Researcher: The target is mRNA interferase: MGVTSLAYQRGDVVWVDLDPATGSEINKCRPCLIVQRNAANETSPTTIVAPIGDARGAKGNVLNIFLAAGTGGVRKDSLVICNQIRTIDAVRIDGKLGAVPAPVMAAVEKGVRVILDL

The starting nanobody, numbered sequentially along its chain, is: QVQLQESGGGLVQAGGSLRLSCAASGRDIDIKLMGWFRQAPGKEREFVAAVWRISRTTYYADSVKGRFTISRDNAKNTVFLQMNSLKPEDTAVYYCAGTDYTYYYSDPSSYEYWGKGTQVTVSS

Modelled complex:
């Protein structure tokens, strides 16, 4: 059986080009956290990511999960931005920086549940 | 150990054109973002343009939009700056720069690799 699969998995931090974007959508090339379940990653040309941005001194909240520099391969204190999750085609991915630990994934899951009212 | 080498600078009259090239060499030369900065005497180094490796998404300083075009050839690890409709205020040393990580494409402190620069002089 020939199945196109994503080379990356849930919890991976990858470089993604988010342009083009419209309005207040997060844009530019930046690290992103893969949040799509792996069963879907194994069978789809697309995945779902949460963008990662510069923390700029912020310590995070329920929707913006703090990553200390070094976590998942980020080089600066950063935030996983749960209210900007986005489906992307895997061709937008330009390599892996690392993976986040399970507690970070749990916090991101909570943030996604909150923003989606689940 | 990435090394950047610029070429194509020179003297040109106002209204003219120049094309700068910057070749990257070294081990594992897979630079995510490449671009150009410039510095005129007595002024701060300023952003000109940048381009991402895979998406080819480009960014330009407002002062050069519509006149300059950045492009890259990933097979040759080379970035180009086509400069048209040149003005005397474009006179500067142009530096090629690259980085594997940045949230801020126009901030020179975000760039890890720098060339030695090439002089562009635009006469009236």
């Amino acid at each position: 059986m020939g199945v196109t699969s994503l080379a990356y998995q849930r919890g991976d931090v990858v470089w993604v080009d988010l342009d083009p974007a419209t309005g207040s959508e997060i844009n530019k090339c930046r690290p992103c956290l893969i949040v799509q379940r792996n069963a879907a990653n194994e069978t789809s040309p697309t995945t779902i990511v949460a963008p990662i941005g510069d923390a700029r001194g912020a310590k995070g909240n329920v929707l913006n999960i703090f990553l200390a520099a070094g976590t998942g391969g980020v080089r600066k204190d950063s935030l996983v931005i749960c209210n900007q999750i986005r489906t992307i085609d895997a061709v937008r991915i330009d390599g892996k920086l690392g993976a986040v630990p399970a507690p970070v994934m749990a916090a991101v899951e909570k943030g996604v549940r909150v923003i989606l009212d689940l | 150990q990435v090394q950047l080498q610029e070429s194509g600078g020179g003297l040109v009259q106002a209204g003219g054109s120049l094309r700068l090239s910057c070749a990257a060499s070294g081990r594992d030369i897979d630079i995510k973002l490449m671009g150009w900065f410039r510095q005129a005497p007595g002024k701060e180094r300023e952003f000109v343009a940048a381009v991402w490796r895979i998406s080819r998404t480009t960014y330009y300083a407002d002062s050069v939009k519509g006149r300059f075009t950045i492009s890259r050839d990933n097979a040759k690890n080379t970035v180009f700056l086509q400069m048209n409709s040149l003005k005397p205020e474009d006179t500067a040393v142009y530096y090629c720069a690259g980085t594997d990580y940045t949230y801020y494409y126009s901030d020179p402190s975000s760039y890890e690799y720098w060339g030695k620069g090439t002089q562009v002089t635009v006469s009236s």

Modeller: All structures and binding effects here are computed estimates that await experimental confirmation.

Researcher: Does changing the binder with R53Y, S55D and Y103F weaken binding?

Modeller: Yes, it is predicted to. CDR2 loses a positive charge and gains a negative one, while CDR3 loses a hydroxyl. Neither design can be placed reliably on the target, so contacts offer no explanation. The start remains our reference, the best design so far.

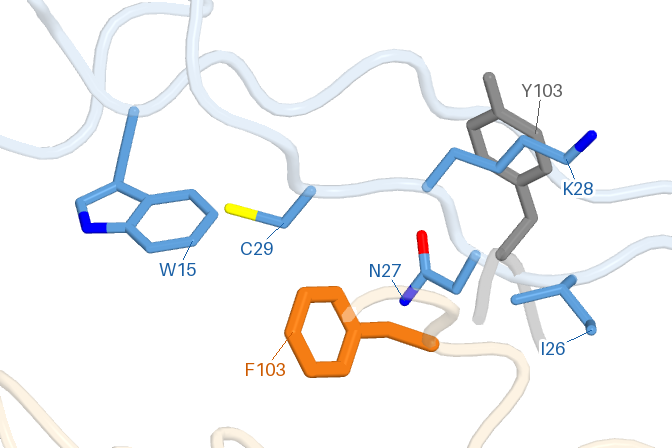
Y103F is shown near target Trp15, Asn27 and Cys29, with the old binder laid onto the new pose, the old side chain gray, the new orange and target residues blue. Throughout, dashed lines are the polar contacts of just the one model drawn; the text counts only contacts that most of the models share.

Researcher: Is binding worse or better with R53K, Y103L and Y104F?

Modeller: Worse, by prediction. This step keeps the CDR2 charge but makes two CDR3 side chains less polar. The binding geometry stays uncertain, and no single change can be blamed.

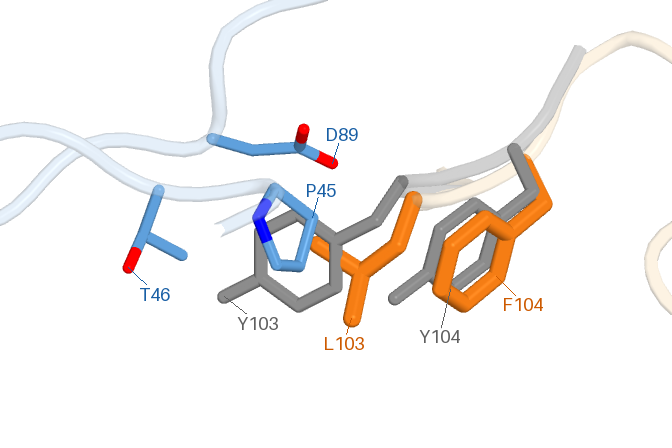
Y103L and Y104F appear near target Pro45, Thr46 and Asp89, with the old binder overlaid on the new pose.

Researcher: Describe how the S55Y, D100F and Y104K variant binds compared with the reference.

Modeller: It is expected to bind more weakly. Aromatic rings replace a small residue and an acid, and lysine replaces a tyrosine. Again there is no dependable structure to interpret, so we keep the start.

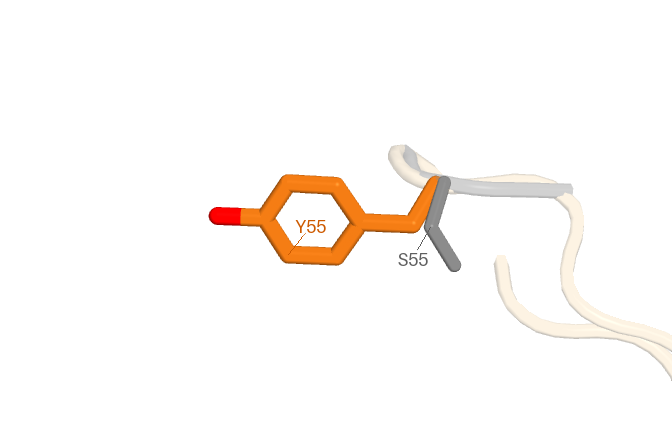
S55Y is shown with the old binder overlaid on the new pose and no target residue nearby.

Researcher: I'm tempted to drop Y101F. Would that mean missing a better binder?

Modeller: Yes, keep it; predicted binding improves. The nanobody now settles into a credible pose, with Phe101 of CDR3 against target Trp15, Pro31, Val74, Arg75 and Leu97. That largely nonpolar pocket probably suits a ring without a hydroxyl. This becomes the reference.

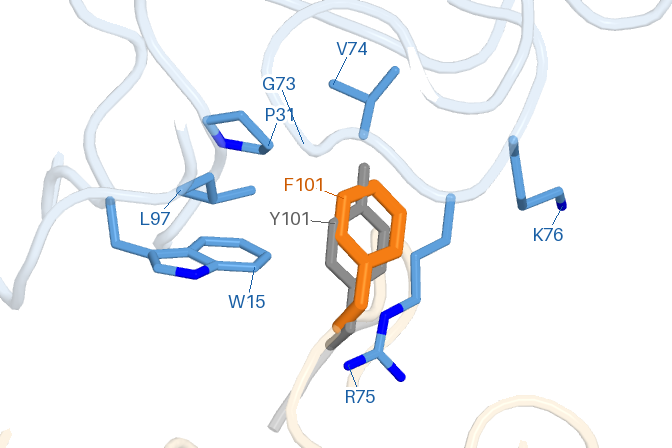
Y101F is shown among target Trp15, Pro31, Val74, Arg75 and Leu97.

Researcher: Does K32R weaken binding?

Modeller: No, computed binding looks unaffected. Both side chains at this CDR1 position rest against target Trp15. Arginine adds a salt bridge to target Asp94 and a hydrogen bond to its backbone, but the cost of shedding water may offset these. The change is not kept.

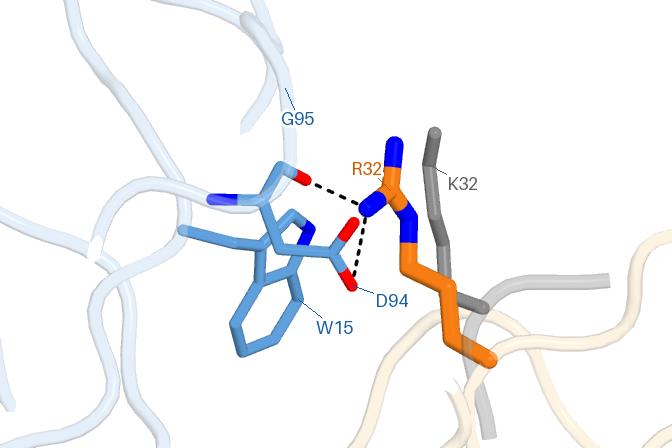
K32R appears beside target Trp15, Asp94 and Gly95.

Researcher: Is binding worse or better with I54L?

Modeller: Neither; the prediction is about the same. In CDR2, either residue lies against target Asp94 and hydrogen-bonds to it through the binder's backbone, a bond that needs no particular side chain. The reference stands.

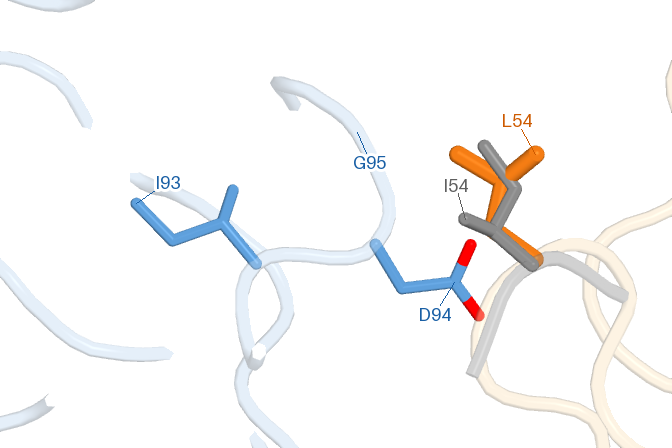
I54L appears beside target Ile93, Asp94 and Gly95.

Researcher: How does the R53Y, Y59R and Y103A variant compare with the reference?

Modeller: It is predicted to bind far more weakly, and its placement becomes uncertain. In the reference, binder Arg53 only grazes target Asp94, while binder Tyr59 hydrogen-bonds to the backbone of target Cys29. Binder Tyr103 fits against target Pro31, Ile52, Gly53, Asp54 and Lys76 and hydrogen-bonds to Ser78. Alanine could hardly fill that space, though this step doesn't isolate its effect.

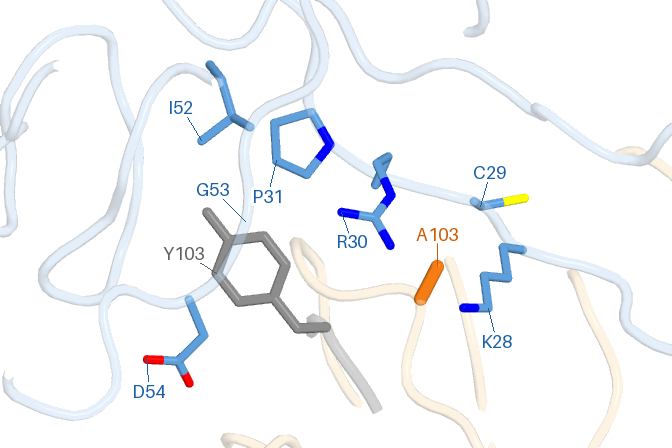
Y103A is shown with target Pro31, Ile52, Gly53 and Asp54.

Researcher: Would skipping the combination of K32R, I54L and S110D mean missing a better binder?

Modeller: Yes, modelled binding is far better, and all three enter the reference. In CDR3, Ser110 has no lasting partner, whereas Asp110 forms a salt bridge with target Lys76. Binder Arg32 again adds its bonds to target Asp94. Leu54 gives up its backbone hydrogen bond but now touches target Asp17 and Arg92 as well as Asp94. Elsewhere, binder Trp52 meets target Asn27, and binder Arg53 pairs with target Asp94.

K32R and I54L each make little difference alone, so the gain may come from Asp110 or from the changes cooperating.

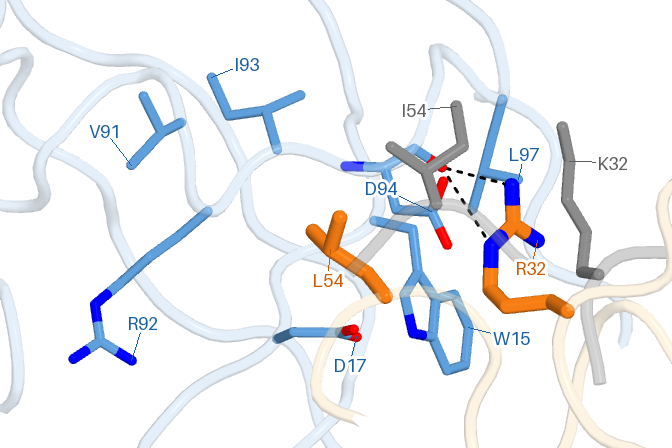
K32R and I54L appear with target Trp15, Asp17, Arg92 and Asp94.

Researcher: Do W52M, L54K and E112D weaken binding?

Modeller: Yes, greatly, in the prediction. The pose shifts. Binder Trp52 covers target Trp15, Asn27 and Cys29, whereas methionine touches Trp15 and Asp94. Lys54 loses leucine's packing and merely brushes target Asp94. The shorter acid at CDR3 position 112 retains the salt bridge to target Arg75.

Despite some new contacts, binder Arg53 loses its salt bridge and binder Tyr104 lets go of target Asp54. Disturbed CDR2 packing is a plausible cause, but the changes aren't separated.

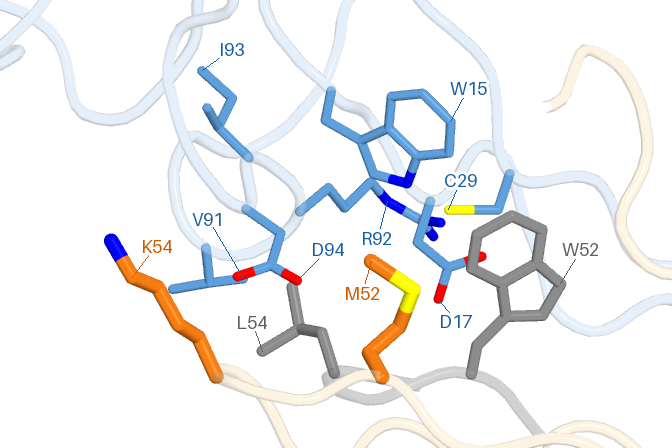
W52M and L54K appear with target Trp15, Asp17, Cys29, Arg92 and Asp94.

Researcher: Is binding worse or better with F101Y?

Modeller: Far worse, as computed. Tyrosine occupies the same pocket and even adds a hydrogen bond to the backbone of target Arg75. Elsewhere the binder gains contacts with target Asp19 and Lys28, while its Trp52 leaves target Asn27. Burying the hydroxyl probably costs more than the new bond repays, consistent with the earlier step here. Phe101 stays.

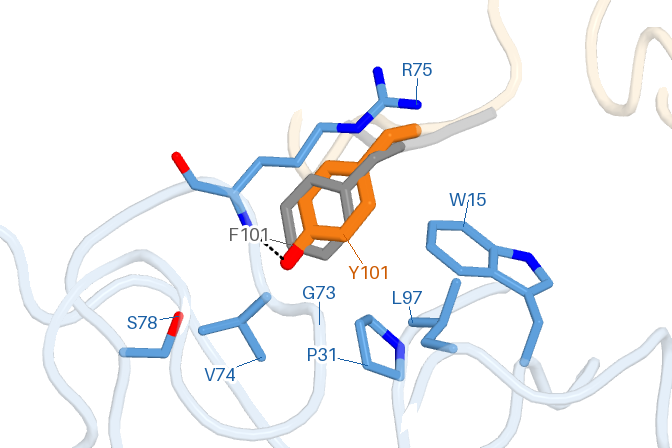
F101Y is shown among target Trp15, Pro31, Val74, Arg75 and Leu97.

Researcher: Describe how the R53F variant binds relative to the reference.

Modeller: Its predicted binding is much weaker. Binder Arg53 forms a salt bridge with target Asp94, while phenylalanine finds no stable partner. Neighbouring Trp52 and Leu54 also lose touch with target Asn27 and Arg92, respectively. The charge pair may help hold this stretch of CDR2 in place.

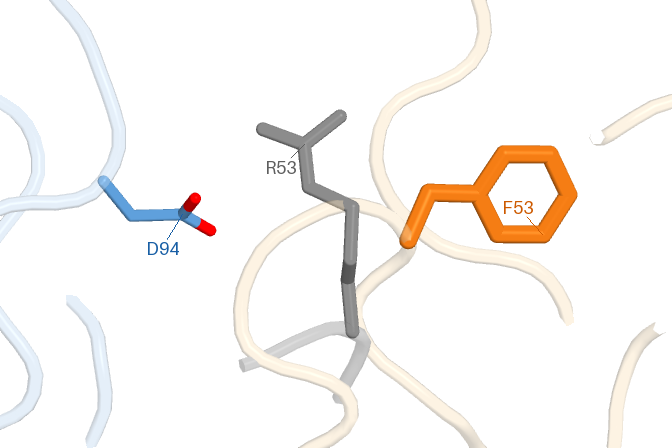
R53F appears near target Asp94.

Researcher: I'm tempted to drop the R32S, Y103R and D107Q variant. Would I miss a better binder?

Modeller: No, drop it; expected binding declines sharply, and no reliable pose remains. Serine is probably too short to reach target Trp15 and Asp94 as Arg32 does. Arginine at 103 replaces a well-seated ring with a positive charge where target Lys76 lies close by. Binder Asp107 only skims that lysine, so its replacement may matter less, but the individual effects are unknown.

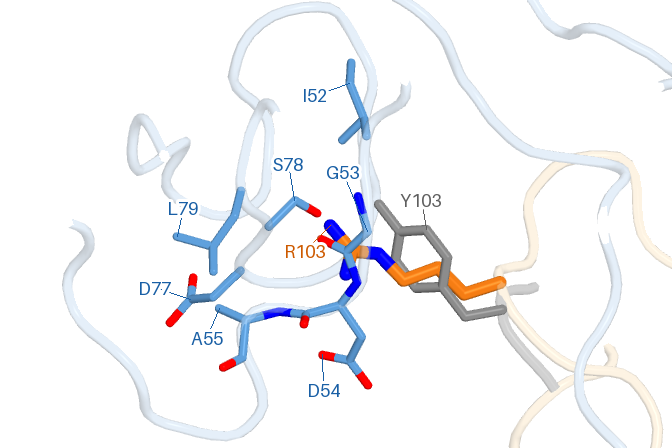
Y103R appears near target Ile52, Gly53, Asp54 and Ser78, with the variant laid onto the earlier design's pose.

Researcher: Does T102Y weaken binding?

Modeller: Yes, according to the prediction. The backbone of Thr102 in CDR3 hydrogen-bonds to target Asn27. Tyrosine instead leans on target Trp15 and bonds to the backbone of Cys29. Binder Tyr105 gains contact with target Lys28, but the binder's Trp52 and Leu54 lose some packing, and its Tyr104 loses a hydrogen bond to target Asp54. The larger ring seems to fit at other residues' expense.

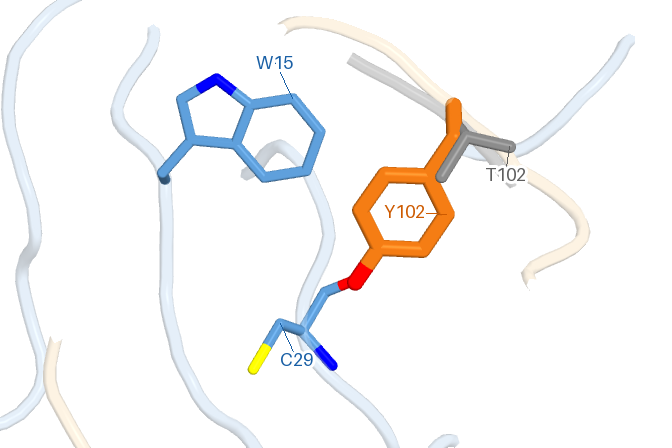
T102Y is shown beside target Trp15 and Cys29.

Researcher: Is binding worse or better with F101M, Y103N and D107S?

Modeller: Far worse in the model, which can no longer place the binder with confidence. This step removes both rings that flank target Pro31, along with the acid near target Lys76. Flexible methionine and small, polar asparagine probably cannot reproduce that packing, although neither is assessed alone. The reference is unchanged.

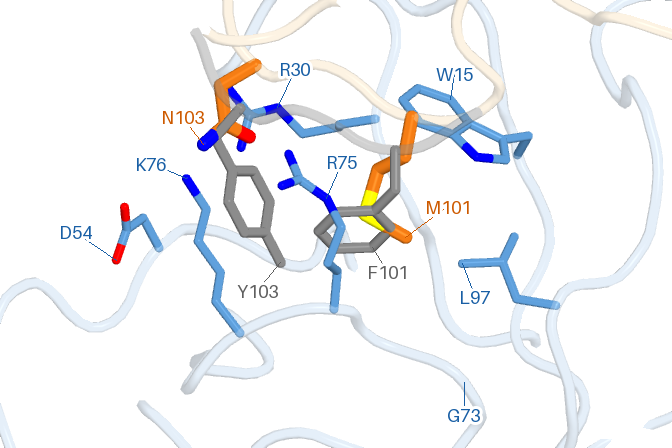
Y103N and F101M appear with target Trp15, Asp54, Arg75, Lys76 and Leu97.

Researcher: How does the D30N variant bind compared with the reference?

Modeller: It is predicted to bind more tightly, so the change is kept. It removes a negative charge from CDR1, but neither aspartate nor asparagine touches the target consistently, so contacts don't explain the gain.

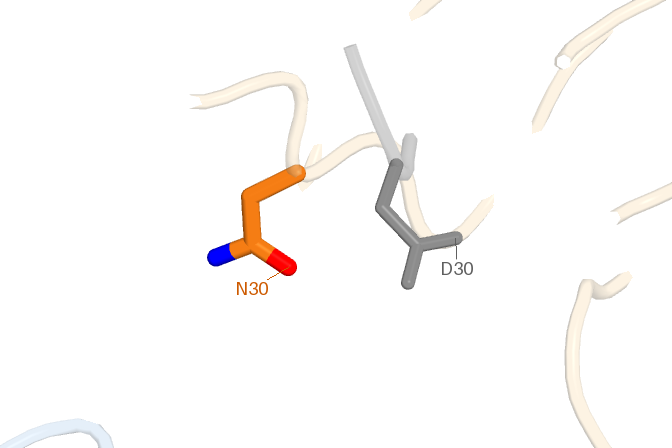
D30N is shown with no target residue close enough to draw.

Researcher: Which design is best overall?

Modeller: The one carrying D30N, K32R, I54L, Y101F and S110D, with a confidently modelled interface and far better predicted binding than the start: QVQLQESGGGLVQAGGSLRLSCAASGRDINIRLMGWFRQAPGKEREFVAAVWRLSRTTYYADSVKGRFTISRDNAKNTVFLQMNSLKPEDTAVYYCAGTDFTYYYSDPSDYEYWGKGTQVTVSS

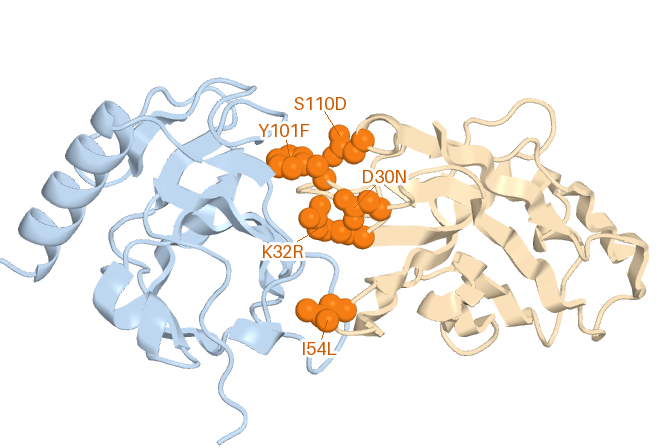
The whole final complex shows the target in pale blue, the binder in pale orange and side chains differing from the start as orange spheres.

Researcher: What does this target want from a binder?

Modeller: The predictions favor an aromatic CDR3 core, with phenylalanine at 101 in the target's pocket around Trp15, Pro31 and Leu97, and tyrosine at 103 reaching target Ser78. In CDR2, Trp52 and an aliphatic residue at 54 extend the packing.

Around that core they favor complementary charges: binder Arg32 and Arg53 by target Asp94, binder Asp100 and Glu112 by target Arg75, and binder Asp110 by target Lys76. Asparagine is preferred to aspartate at binder position 30.

Single changes argue against a hydroxyl on ring 101, phenylalanine at 53 and bulky tyrosine at 102. Replacing Trp52 or Tyr103 also looks risky, though that evidence comes only from combined changes. An extra hydrogen bond or salt bridge does not by itself ensure better predicted binding.